Q: What surface of the target does this nanobody cover?

A: The target is a MoaD/ThiS family protein from Chloroflexota. The nanobody covers the end of a strand, the loop that follows it and a neighbouring helical surface, where hydrophobic side chains lie among charged ones.

Q: Here are the sequences, each numbered sequentially, with no antibody numbering scheme.

Target: MTVRFTGELRSLAGQGSMLLSLEEGATLRDAIVAAGELASPAFAEQAIRPFLEGKPGVPLLLLNRRLCSGSELDRMVGEGDVVAFVLPMEGG

Starting binder: QVQLVETGGGSVQAGDSLTLSCAASERISDFLRMGWYRQVPGKEREPVAALYRGIITPNYADSVEGRFTISRDNAKNTMYLRMSSLKPEDTAVYYCAAGGLDDPFGGFPYWGQGTQVTVSS

How certain are the answers?

A: Structures and binding outcomes alike are computed, not measured, and may be mistaken. Each variant is built on and compared with the current lead, initially the starting binder.

Q: Should I worry that p.Ile55Tyr + p.Ile56Asn + p.Phe105Tyr might wreck binding?

A: Yes, binding is predicted to worsen greatly. In the lead's CDR2, Ile55 rests against target Leu20 and Ala34, while Ile56 lies along the target's Ser21 to Glu23 loop. In CDR3, Phe105 nestles among target Val33, Glu37, Ala44, Ile48, Arg49 and Leu52. All three swaps add polarity, which may disturb this packing, but the variant cannot be placed reliably.

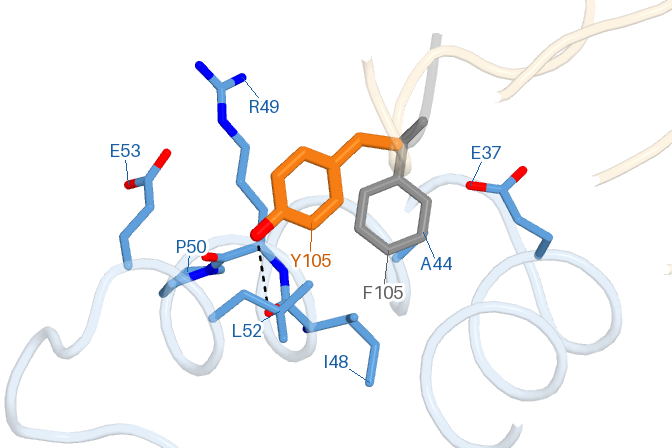
The p.Phe105Tyr swap, with the old side chain gray, the new one orange and target residues, including Glu37, Ile48 and Leu52, blue. Dashes in these pictures mark polar contacts in a single prediction; the text counts only contacts that most of the models share.

Q: Where does p.Arg53Tyr + p.Ile56Ser land relative to the current lead?

A: Below it, in the predictions. Binder Arg53, in CDR2, only grazes target Asp30, and serine offers the target loop less surface than Ile56 does. Lost charge or lost packing could matter, though the new contacts are uncertain.

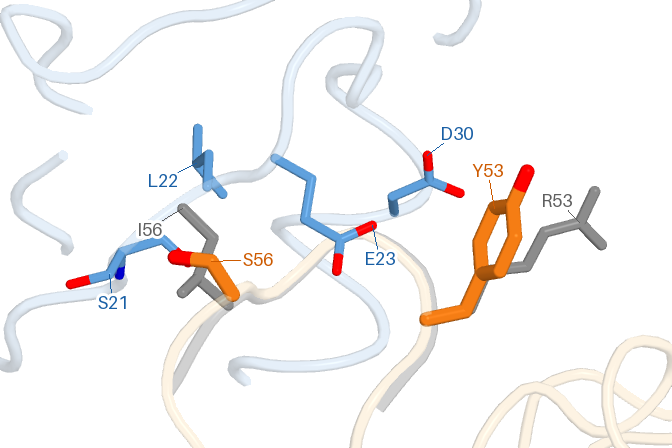
The swaps p.Arg53Tyr + p.Ile56Ser with target Ser21, Leu22, Glu23 and Asp30.

Q: Tell me where p.Ile56Thr + p.Phe105Tyr stands on binding.

A: Behind the lead, as modelled. Both swaps put a hydroxyl on a hydrophobic contact, one at the target's loop and one at its helices. Burying hydroxyls can be costly, but there is no dependable structure to confirm that here.

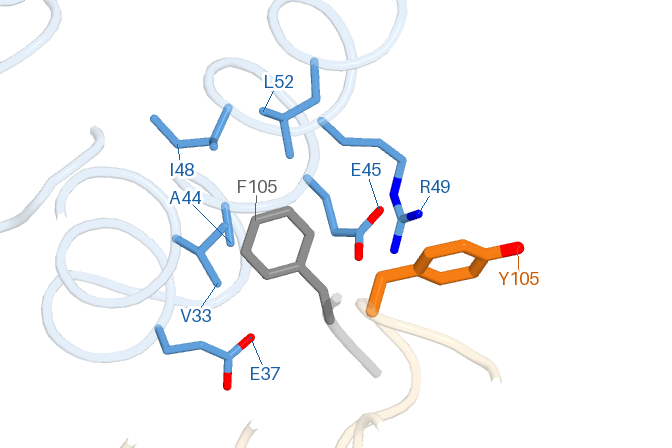
The p.Phe105Tyr swap, laid onto the lead's pose, with target Val33, Glu37, Ile48 and Leu52.

Q: Is p.Arg33Asn + p.Pro104His a stronger binder?

A: No, it is predicted to be weaker. Arg33 in CDR1 forms a salt bridge with target Glu37, and Pro104 in CDR3 leans on target Val33. Neutral asparagine cannot keep that bridge, a plausible cost, although the variant's placement is unresolved.

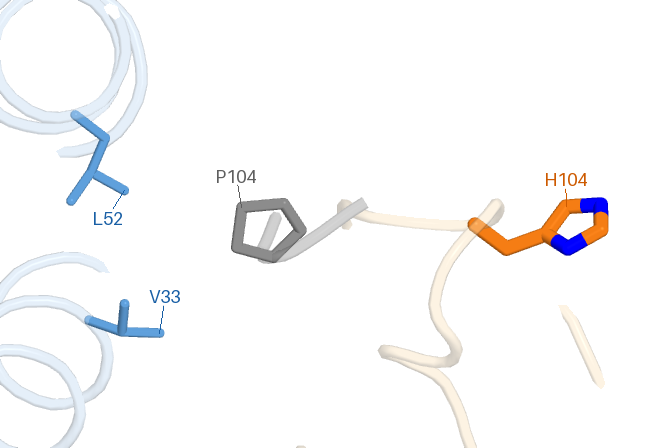
The p.Pro104His swap, laid onto the lead's pose, with target Val33 and Leu52.

Q: Could p.Leu32Asn + p.Ile55Tyr + p.Phe105Asp damage binding?

A: Yes, a large loss is predicted. Leu32 in CDR1 merely brushes target Val33, whereas binder Ile55 and Phe105 cover hydrophobic patches. Aspartate would replace the ring with a negative charge near target Glu37. That looks unfavorable, but with three swaps and no trustworthy arrangement, the cause stays open.

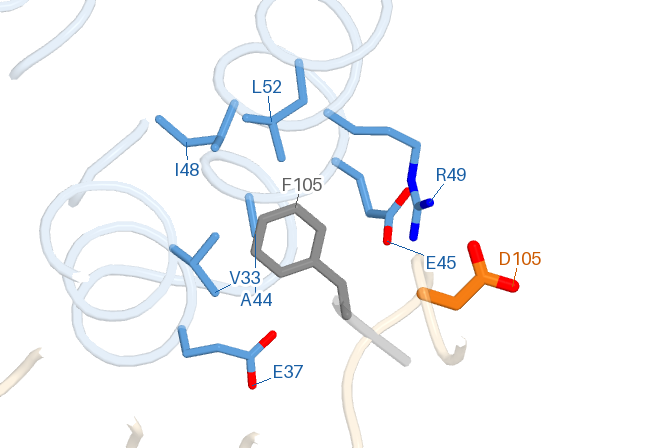
The p.Phe105Asp swap, laid onto the lead's pose, with target Glu37, Glu45, Ile48 and Arg49.

Q: Where does p.Ile55His + p.Ile56Asn land?

A: Far below the lead, by prediction. Two neighbouring CDR2 isoleucines become polar, perhaps weakening their fit against target Leu20, Ala34 and the loop. No clear binding position emerges, and the starting binder remains the lead.

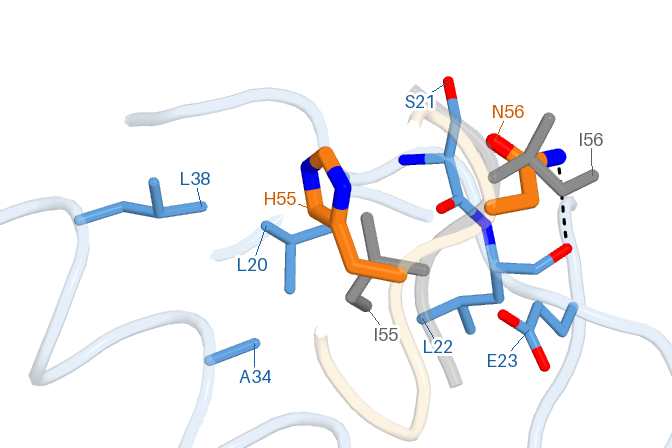
The swaps p.Ile55His + p.Ile56Asn with target Leu20 to Glu23, Ala34 and Leu38.

Q: Where does p.Ile56Arg stand against the lead?

A: Ahead of it in predicted binding, so it is carried forward. Like isoleucine, binder Arg56 makes a backbone-to-backbone hydrogen bond with target Ser21 and lies against Ser21, Leu22 and Glu23. It adds a hydrogen bond to the Leu22 backbone. A long, positive side chain probably suits this acidic loop.

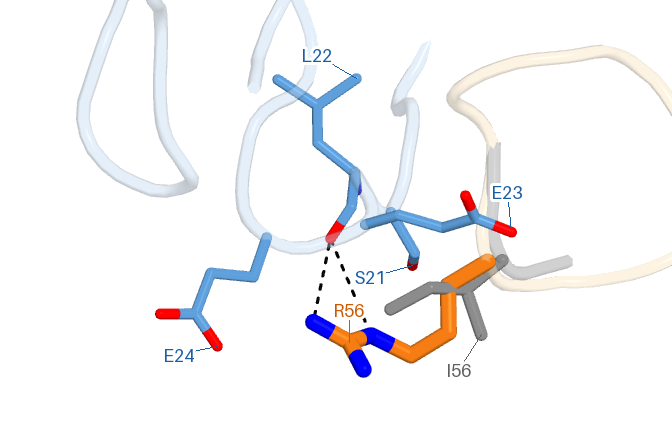
The p.Ile56Arg swap with target Ser21, Leu22, Glu23 and Glu24.

Q: Is p.Ile55Val + p.Pro104Tyr + p.Phe105Pro a stronger binder?

A: Yes, it is predicted to be stronger, and becomes the current lead. The aromatic ring effectively moves one place along CDR3. Where Pro104 touches target Val33 and Leu52, Tyr104 fits against Val33, Glu37, Ala44 and Ile48, hydrogen bonds to the Val33 backbone and uses its own backbone to bond with Arg49. Binder Pro105 covers just target Ala44 and Glu45, while Val55 keeps isoleucine's contacts.

Elsewhere, binder Leu32, Tyr52 and Thr57 gain packing. Binder Asp103 loses its salt bridge to target Arg49, Gly107 its bond to target Glu37, and Arg56 its packing against target Leu22. The tyrosine may outweigh those losses, but no swap is isolated.

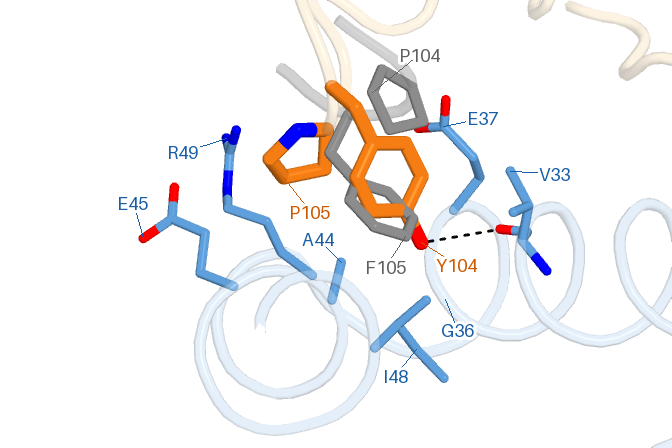
The swaps p.Pro104Tyr + p.Phe105Pro with target Val33, Glu37, Ala44, Glu45, Ile48 and Arg49.

Q: Should I be concerned about p.Arg56Leu + p.Asn59Val?

A: Yes, binding is expected to fall sharply. Binder Leu56 keeps the backbone pairing with target Ser21 and still lines the loop, but lacks the charge and the bond to Leu22. Val59, also in CDR2, hardly reaches target Leu38, which Asn59 rests against. Binder Tyr52 and Val55 lose packing too, suggesting a wider loosening of CDR2.

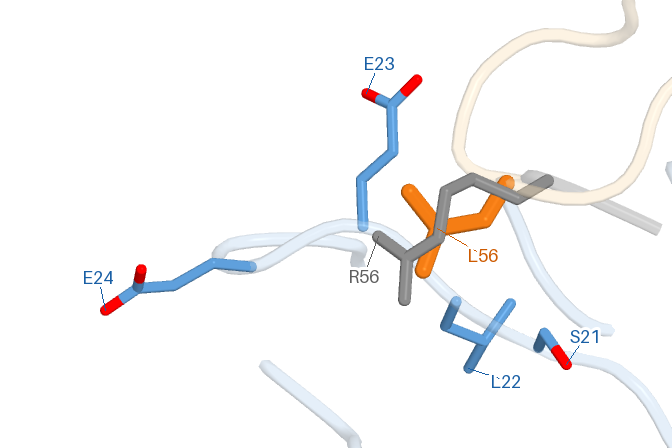
The p.Arg56Leu swap with target Ser21 to Glu24.

Q: Where does p.Tyr104Phe + p.Pro105Asn land?

A: Far below the lead, as computed. Binder Phe104 loses tyrosine's contacts and only skims target Arg49. Binder Asn105 trades proline's packing for a backbone hydrogen bond to that arginine. Among other shifts, binder Arg53 approaches the like-charged target Arg29. The tyrosine hydroxyl may anchor the ring, or proline may hold CDR3 in shape; this variant cannot separate the two.

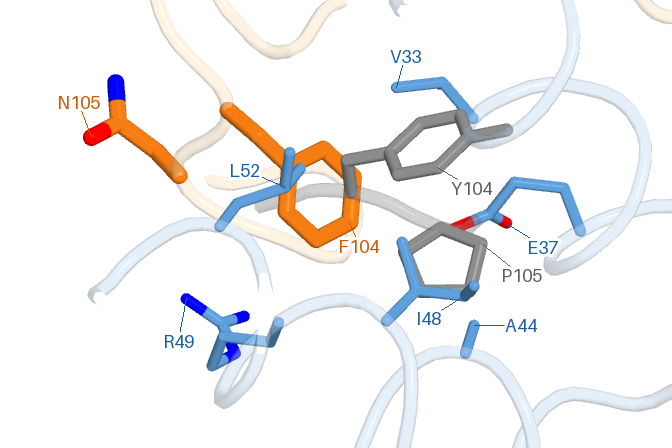
The swaps p.Tyr104Phe + p.Pro105Asn, with the old binder laid onto the new pose, beside target Val33, Glu37 and Arg49.

Q: Tell me where p.Thr57Asn + p.Tyr104Arg stands.

A: Behind the lead in predicted binding. In CDR2, Asn57 retains threonine's packing with target Leu20 and Leu38 and its bond to the Ser21 backbone, adding one to the Leu19 backbone. Binder Arg104, however, keeps only a glancing contact with target Arg49. Vacating the tyrosine's site probably costs more than the added contacts return.

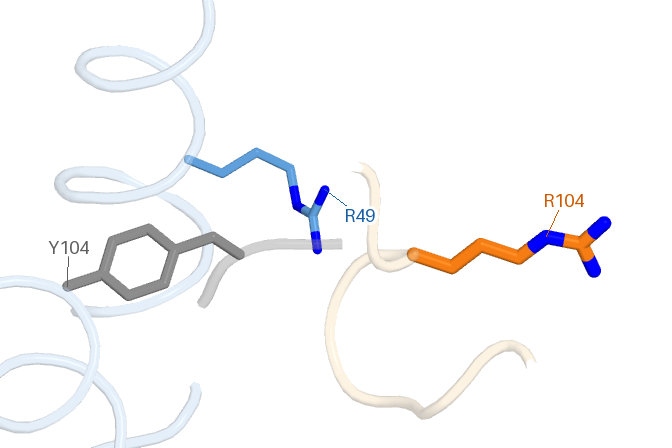
The p.Tyr104Arg swap, with the old binder laid onto the new pose, beside target Arg49.

Q: Does p.Leu101Tyr + p.Tyr104Glu + p.Pro105Ala bind more strongly?

A: No, it is modelled as much weaker. In CDR3, Leu101 scarcely meets target Leu52, while Tyr101 lies against Leu52 and Arg49 and bonds to the latter's backbone. Yet binder Glu104 and Ala105 make only faint contacts where tyrosine and proline sit snugly. Glutamate seems ill suited to a partly hydrophobic site bordered by target Glu37.

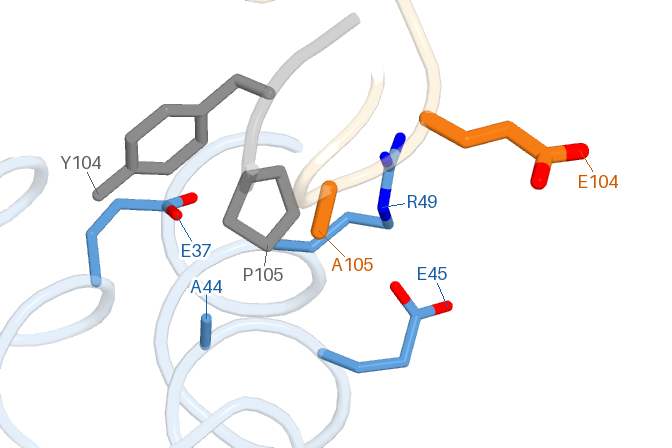
The swaps p.Tyr104Glu + p.Pro105Ala, with the old binder laid onto the new pose, beside target Glu37, Ala44, Glu45 and Arg49.

Q: Is p.Pro58Leu + p.Tyr104Thr a risk to binding?

A: Yes, binding is predicted to worsen. Either residue at CDR2 position 58 only brushes target Leu38. Binder Thr104 has no lasting target contact, and its neighbours Pro105 and Gly106 lose contacts with target Glu45 and Glu37, respectively. Threonine is probably too short to stand in for tyrosine.

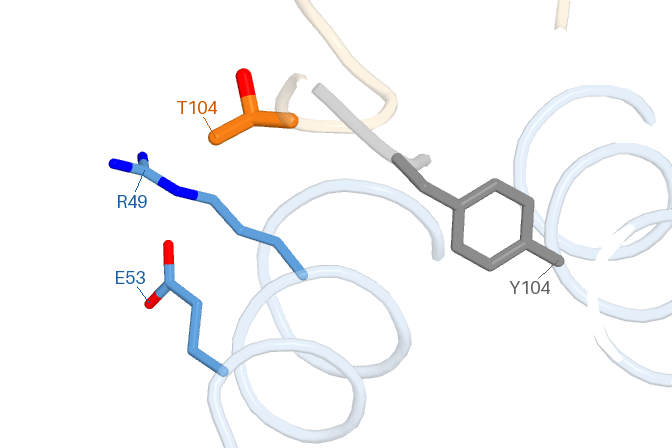
The p.Tyr104Thr swap, with the old binder laid onto the new pose, beside target Arg49 and Glu53.

Q: Where does p.Gly54Lys + p.Gly106His land?

A: Above the lead in the predictions, and both swaps are kept. In CDR2, Lys54 preserves glycine's backbone pairing with target Glu23, stretches across Glu23, Gly25, Ala26 and Asp30, and bonds to the Glu24 backbone. In CDR3, His106 exchanges glycine's backbone bond to target Glu37 for packing and a hydrogen bond with Glu45.

Binder Tyr52 and Asn59 gain hydrogen bonds to target Glu37, though Tyr52 and Val55 each shed a packing contact. Both new side chains reach acidic surface, so either or both may help.

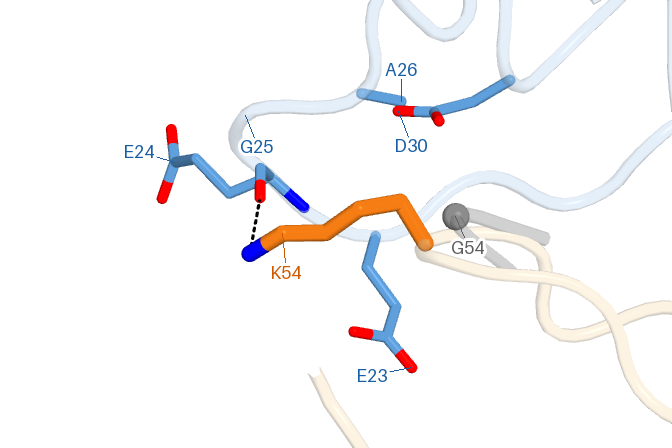
The p.Gly54Lys swap with target Glu23 to Ala26 and Asp30.

Q: Where does p.His106Phe stand against this lead?

A: Behind it, by prediction. Binder Phe106 still touches target Glu45 but cannot make histidine's hydrogen bond. Binder Tyr52 also loses its bond to target Glu37 while regaining contact with Leu38. This single swap suggests that polarity matters at 106, beyond having a ring.

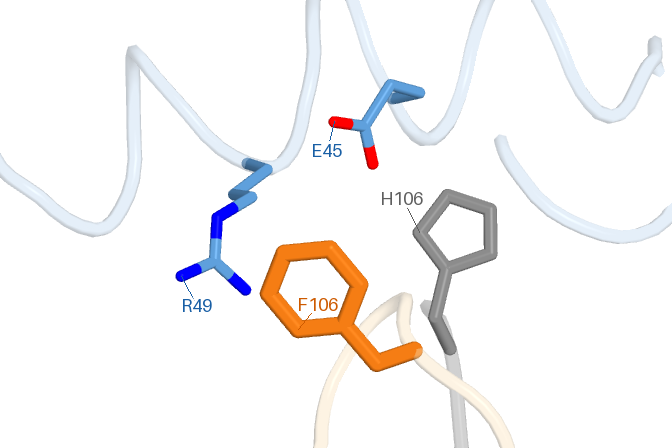
The p.His106Phe swap with target Glu45 and Arg49.

Q: Is p.Arg56Lys a stronger binder?

A: No, it is expected to bind about as well, so arginine stays. Binder Lys56 keeps the backbone pairing with target Ser21 and packs against Leu22 instead of hydrogen bonding to it. That bond therefore seems dispensable, and the shared length and positive charge may matter more.

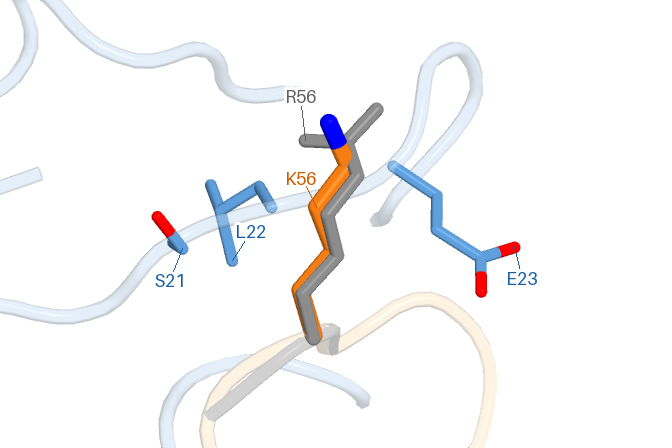
The p.Arg56Lys swap with target Ser21, Leu22 and Glu23.

Q: Which design comes out best overall?

A: The one carrying p.Gly54Lys + p.Ile55Val + p.Ile56Arg + p.Pro104Tyr + p.Phe105Pro + p.Gly106His. It is predicted to bind far better than the start, with a confidently modelled interface.

Final binder: QVQLVETGGGSVQAGDSLTLSCAASERISDFLRMGWYRQVPGKEREPVAALYRKVRTPNYADSVEGRFTISRDNAKNTMYLRMSSLKPEDTAVYYCAAGGLDDYPHGFPYWGQGTQVTVSS

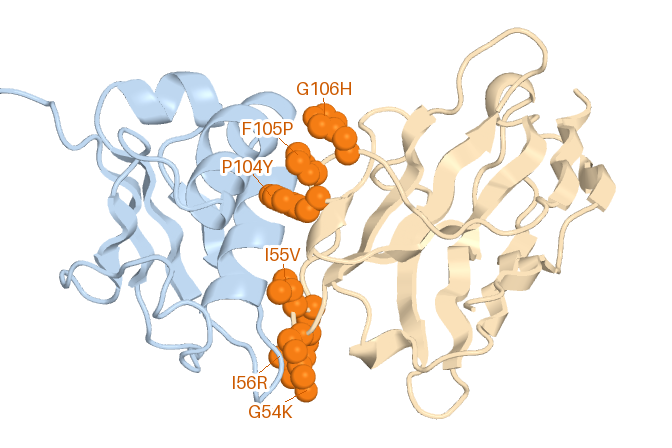
The whole final complex, with the target pale blue, the binder pale orange and side chains that differ from the start as orange spheres.

Q: What does this target want from a binder?

A: Along the target's acidic loop, the predictions favor a CDR2 that pairs its backbone with target Ser21 and Glu23 and carries long, positive side chains: lysine at 54, and arginine or lysine at 56. An aliphatic residue at binder position 55 covers target Ala34. Around these, binder Arg33, Arg53 and framework Arg72 form salt bridges with target Glu37, Asp30 and Glu23, respectively.

On the helices, they favor binder Tyr104, which both packs and bonds to the target's Val33 backbone, followed by proline at 105 and a hydrogen-bonding histidine at 106 facing target Glu45.

They argue against phenylalanine at 106. They also disfavor variants that replace Tyr104, put polar rings at 55, or put leucine or short polar residues at 56, although those warnings all rest on swaps made in combination.